User: A histidine in a loop, with a lysine beside it, marks the site on this target, a Rieske domain-containing protein from Pseudomonadota.

The target sequence: MLHKVGHMSDIPEDDALTVDIDGRPIGVFKAAGKVFAVKNICPHKRAPLARGTVQGTMLPTSCAGQYQYGMENQVLKCPWHGWEFDLETGKCLFGVSNSRIKTYEVSIRDDEIYVDV

The starting design, a 70-residue minibinder: NRRKRRIKRLLKKLIKKLANLIYSIDAADDEVKAAGPSHSGRRKKKMIDMIQIMATMMIKKAKVEVAALN

Backbone model:
Amino acid sequence: MLHKVGHMSDIPEDDALTVDIDGRPIGVFKAAGKVFAVKNICPHKRAPLARGTVQGTMLPTSCAGQYQYGMENQVLKCPWHGWEFDLETGKCLFGVSNSRIKTYEVSIRDDEIYVDV
Amino acid sequence: NRRKRRIKRLLKKLIKKLANLIYSIDAADDEVKAAGPSHSGRRKKKMIDMIQIMATMMIKKAKVEVAALN
């Protein structure tokens, strides 16, 4: 079910829009013109993911001990213990488990943001 | 080669040990929360958080190194 959560201008560049939809806390992030929506609860210790950072991560290269920054604007880093999640799949990239964050489909019409919950 | 495979096995063992440490620390964190606020509880919480941050960072480095050996 689509829920209107706000306008593109409502998302801070250095923070996230937090909304409650049917008792579910949802964080809405804008990065590089793309909008992501996740359940605002880290699966580790329930940290507020909306307080986290959308960034990239360090990836391996062909040379041992050398790595390259990549996946810019695709990784959500939890603010408490630094677990990293792929915003496209919800998968924990380098955490201790195969835990996931809940992601929601986002659609934009006339700069209005809709989240499919 | 044999050296790469050995290093990969050792890193995977390290990752498993660090994951088990996080699970143990998660249980200790729950005990501190259940005991309620206190000066010693606050000191334990800070240590618990620091250990979890360090273990998470070490797991990340080890997993990146395992991927580089594939």

What does A19E do?

Expert: Every structure and outcome here is computed, and none has been confirmed by experiment. Ala19, on the binder's first helix, rests against target Val96. With glutamate the modelled interface improves, making this the incumbent, the best design so far and the basis for the next trial. Glu19 keeps that contact and hydrogen-bonds to the backbone of target Ser97. New contacts elsewhere, with target His44 and Tyr67, may also help.

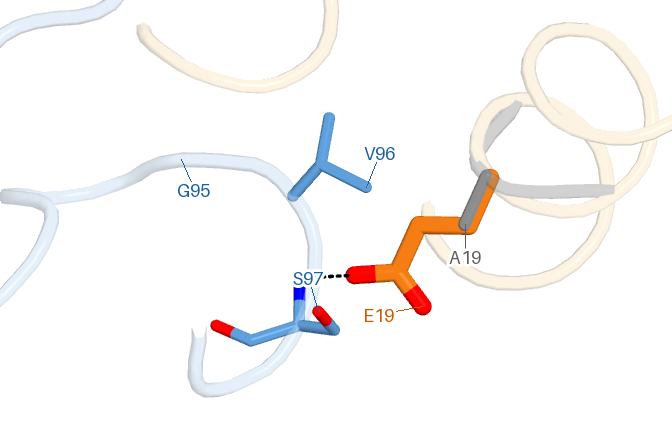
A19E beside target Gly95, Val96 and Ser97, with the old side chain gray, the new one orange and target residues blue. Only one of the repeated predictions is pictured each time, with dashes for its possible hydrogen bonds; the discussion ignores those that don't recur across predictions.

User: What about K60V?

Expert: Lys60, on the binder's second helix, forms a salt bridge with target Glu84, hydrogen-bonds to Thr57 and lies against Phe94. Predicted binding is far weaker with valine, and the binder cannot be placed reliably. A short hydrocarbon presumably cannot replace those polar interactions.

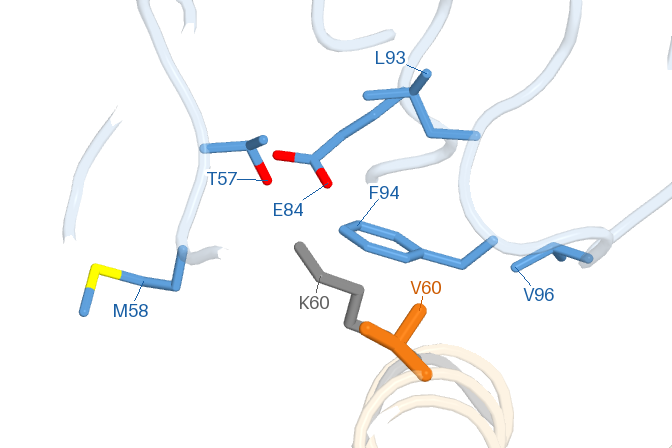
K60V with target Thr57, Glu84 and Phe94.

User: And D49V?

Expert: Binder Asp49, on the second helix, hydrogen-bonds to target His81. The variant is a poorer predicted binder. Valine only grazes that histidine, while binder Gln52 shifts its hydrogen bond from target His44 to His81. Losing the aspartate's polar contact is the likely cost.

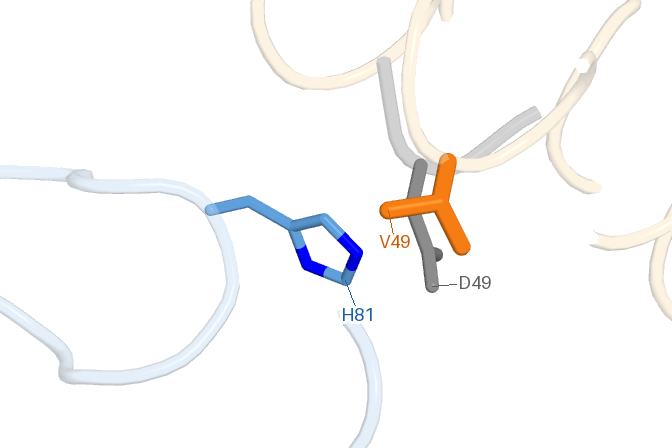
D49V beside target His81.

User: How does K60Y fare?

Expert: This replaces the lysine that meets target Thr57, Glu84 and Phe94. The modelled interface deteriorates sharply, leaving no dependable placement. Tyrosine can hydrogen-bond, but its bulky, neutral ring is probably a poor partner for the glutamate.

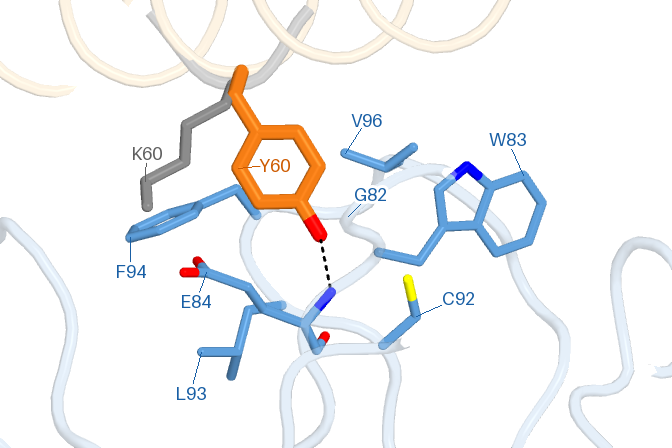
K60Y near target Trp83, Glu84 and Phe94.

User: What happens with D26I?

Expert: Asp26, on the binder's first helix, hydrogen-bonds to target His44. By the model, the variant is much less likely to bind. Its position on the target becomes uncertain, plausibly because isoleucine's side chain cannot make that bond.

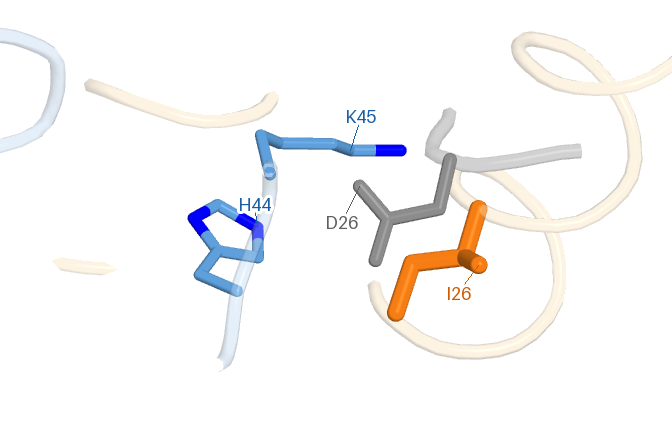
D26I with target His44 and Lys45.

User: And V64L?

Expert: Binder Val64, late in the second helix, sits against target Pro60, Tyr67 and Phe94. Predicted binding is stronger, and the substitution is carried forward. Leucine keeps those neighbors and also reaches target Met58 and Leu59, suggesting that its extra length fills this hydrophobic patch more fully.

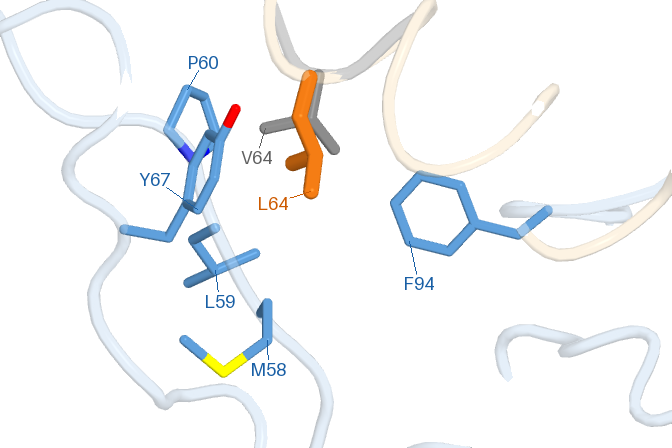
V64L among target Met58, Leu59, Pro60, Tyr67 and Phe94.

User: What do Q52T, I59S and K63F do together?

Expert: On the binder's second helix, Gln52 touches target His44 and His81, and Ile59 grazes target Gly95. Binder Lys63 lies against target Phe94 and hydrogen-bonds to Ser97 and the Gly95 backbone. The modelled interface deteriorates. Thr52 retains only target His81, Ser59 has no lasting contact, and Phe63 rests on target Phe94 and Gly95 without hydrogen bonds. Binder Glu19 also loses its contacts. Reduced packing on the histidines may contribute, but the trial isolates no single substitution.

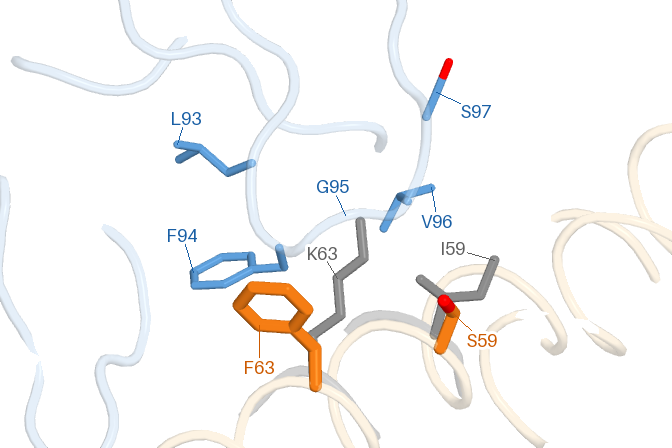
K63F and I59S near target Phe94, Gly95, Val96 and Ser97.

User: What about K60R?

Expert: The incumbent's Lys60 still pairs with target Glu84 and contacts Thr57 and Phe94. Arginine gives a far poorer predicted binder, with no reliable placement. Positive charge alone thus seems insufficient: the broad guanidinium group may not fit where lysine's compact tip does.

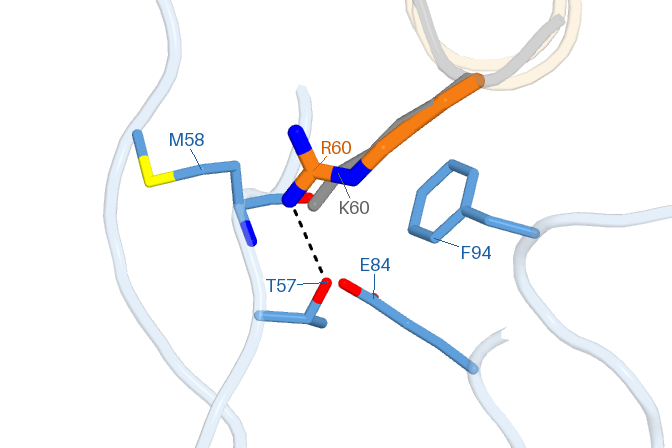
K60R with target Thr57, Met58, Glu84 and Phe94.

User: And D30K?

Expert: Binder Asp30, on the first helix, forms a salt bridge with target Lys45. Predicted binding is much weaker. Lys30 finds no stable partner, and although binder Asp26 takes up a salt bridge with target Lys45, reversing a charge beside that lysine probably introduces repulsion.

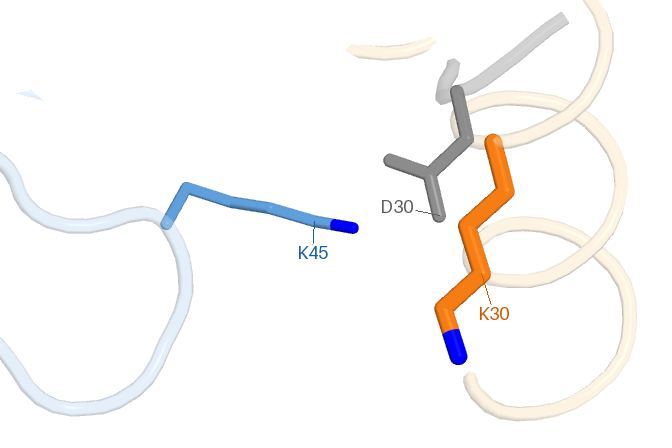
D30K beside target Lys45.

User: How does Q52L compare?

Expert: Binder Gln52 rests against target His44 and His81. The leucine variant is a better predicted binder and becomes the incumbent. It touches the same histidines, so the contacts alone don't explain the gain. Leucine may cover the rings without the cost of burying a polar amide.

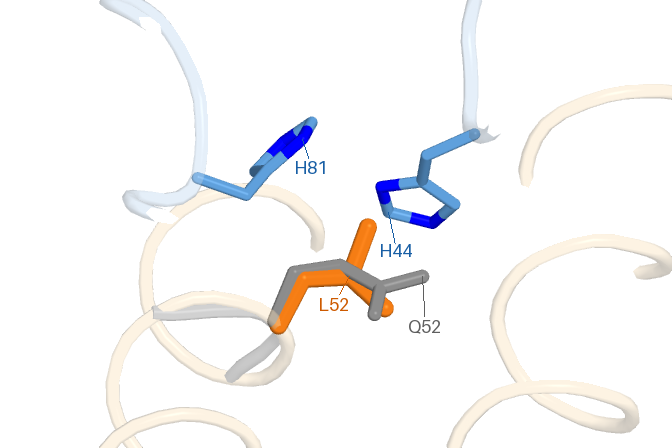
Q52L with target His44 and His81.

User: What about I22Y, D30W and D49L?

Expert: Binder Ile22, on the first helix, touches target Val96, while Asp30 pairs with target Lys45 and Asp49 hydrogen-bonds to target His81. The model makes this variant far less likely to bind and gives it no trustworthy placement. Both aspartates were costly to replace singly, so their loss may suffice, leaving the tyrosine's effect unknown.

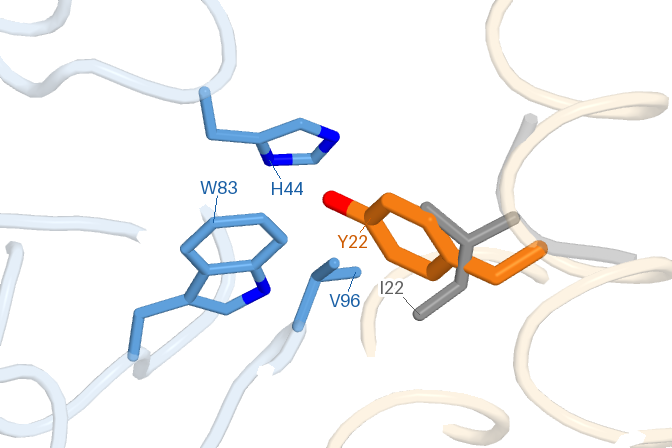
I22Y, overlaid on the earlier design's pose, with target His44, Trp83 and Val96.

User: And I22L, D26Y and L52I?

Expert: Binder Ile22 meets target Val96, Asp26 hydrogen-bonds to target His44, and Leu52 lies against target His44 and His81. The modelled interface deteriorates severely, and how the chains meet is unresolved. Given D26I, losing the aspartate is a likely cause, though the other substitutions could add to it.

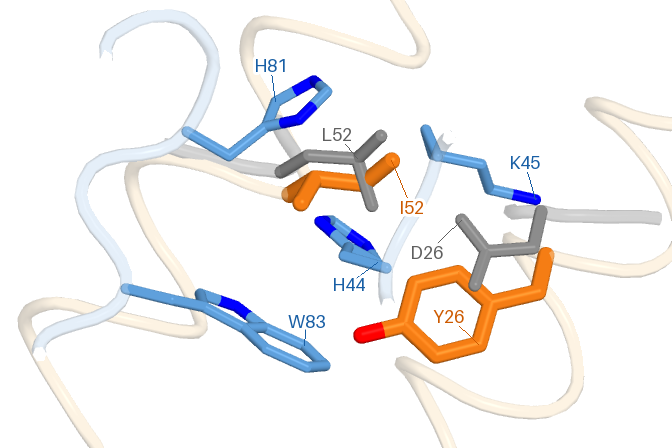
D26Y and L52I near target His44, Lys45, His81 and Trp83.

User: What comes of D49T, T56L and K61H?

Expert: Along the binder's second helix, Asp49 hydrogen-bonds to target His81, Thr56 does so to target Trp83, and Lys61 brushes target Tyr67. Predicted binding is far weaker. Thr49 scarcely reaches the histidine, Leu56 touches the tryptophan without a hydrogen bond, and His61 remains marginal. Binder Lys60 also loses its bond to target Thr57. These polar losses probably add up, though their shares cannot be separated.

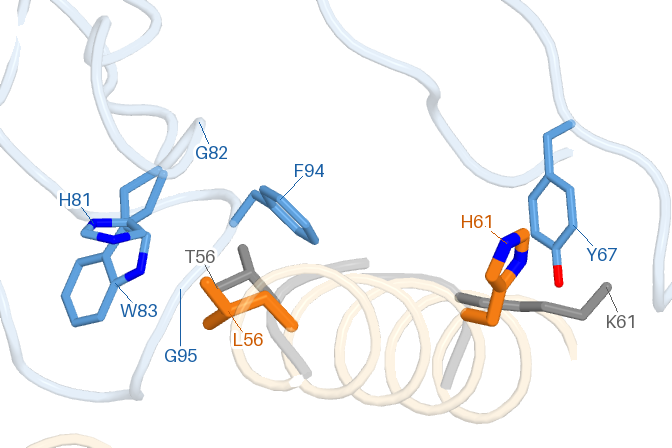
T56L and K61H with target Tyr67, His81, Trp83 and Phe94.

User: How about I25L, K61Y and K63T?

Expert: Binder Ile25, on the first helix, has no consistent target contact, and Lys61 brushes target Tyr67. Binder Lys63 touches target Phe94 and hydrogen-bonds to Gly95 and Ser97. The modelled interface improves, so all three substitutions join the incumbent.

Leu25 stays out of contact, Tyr61 settles against target Tyr67, and Thr63 touches target Phe94 and hydrogen-bonds to its backbone. Binder Asp26 gains contacts with target Lys45, as does Thr56 with target Val96, while binder Glu19 loses its own. Aromatic packing and the new backbone bond are plausible contributors, but neither is tested alone.

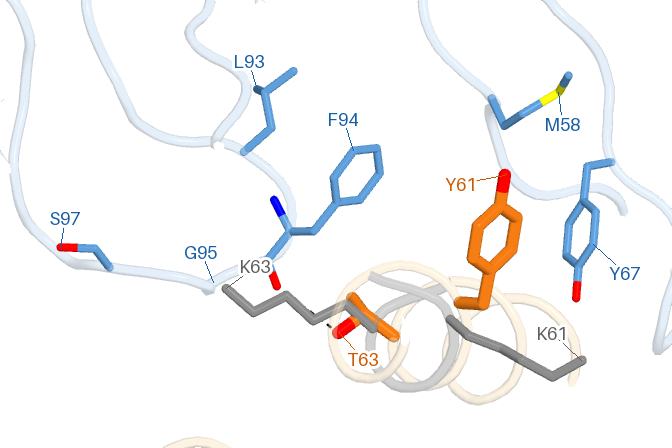
K63T and K61Y near target Tyr67, Phe94, Gly95 and Ser97.

User: What do D26Q, T56E and E65K do?

Expert: Binder Asp26 engages target His44 and Lys45, and Thr56 meets target Trp83 and Val96. Binder Glu65, on the second helix, touches target Ala64 and hydrogen-bonds to Tyr67 and the Gly65 backbone. The result is a much poorer predicted binder with no settled placement. Each substitution alters a hydrogen-bonding side chain's length and charge, so any could be responsible.

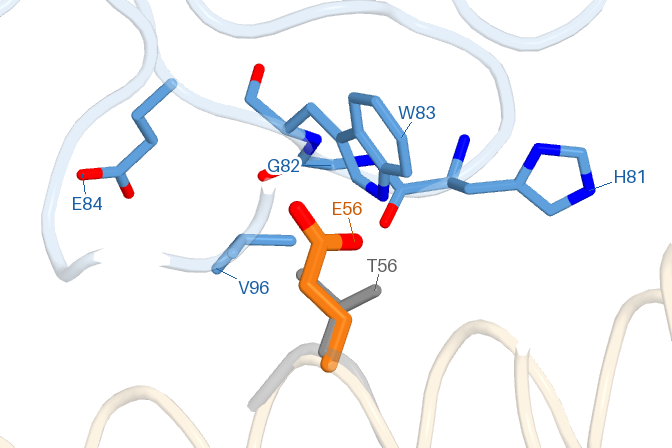
T56E, overlaid on the earlier design's pose, with target His81, Trp83, Glu84 and Val96.

User: And Y23F, G41Q and M58L?

Expert: Binder Tyr23, on the first helix, and Gly41 and Met58, on the second, make no sustained contact with the target. Predicted binding is essentially unchanged, and the incumbent stays. The replacements don't engage the target either, which probably explains it.

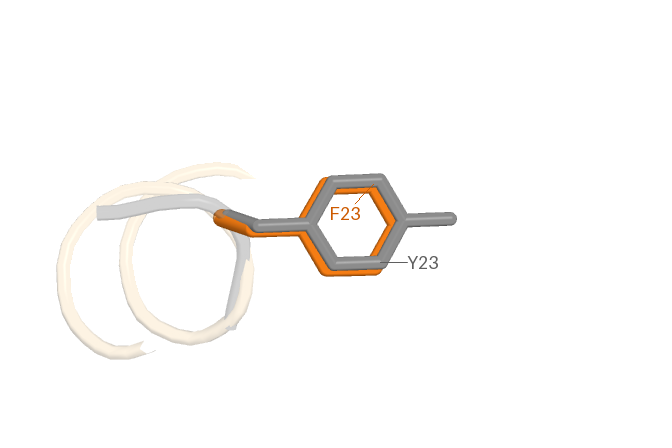
Y23F, with no target residue near enough to draw.

User: Which design is best overall?

Expert: The one carrying A19E, I25L, Q52L, K61Y, K63T and V64L. It is a far better predicted binder than the start, with a confidently modelled interface.

Its sequence: NRRKRRIKRLLKKLIKKLENLIYSLDAADDEVKAAGPSHSGRRKKKMIDMILIMATMMIKYATLEVAALN

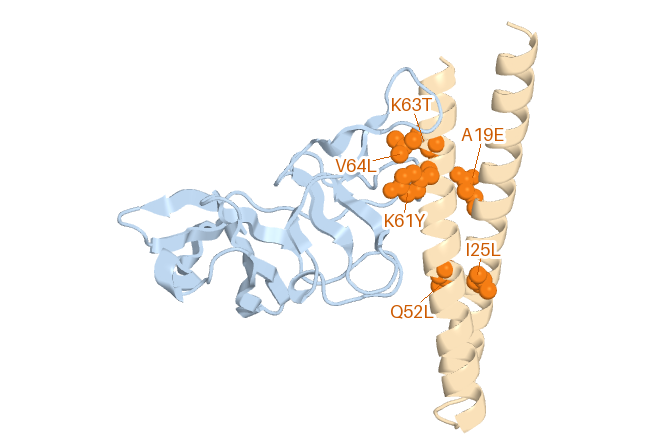
The whole final complex, with the target pale blue, the binder pale orange and side chains that differ from the start as orange spheres.

User: What does this target want from a binder?

Expert: The predictions favor closely matched polar contacts. Binder position 60 prefers lysine against target Glu84 and Thr57. Aspartates suit binder positions 26, 30 and 49, facing target His44, Lys45 and His81 respectively. For packing, leucine is favored at position 52, on the target histidines, and at 64, on the patch around target Pro60, Tyr67 and Phe94.

Evidence from combined substitutions more tentatively supports binder Thr56 at target Trp83, Thr63 at target Phe94, and Tyr61 and Glu65 at target Tyr67. The predictions disfavor replacing binder Lys60, even with arginine, making position 30 positive, or trading the histidine-facing aspartates for hydrophobic side chains.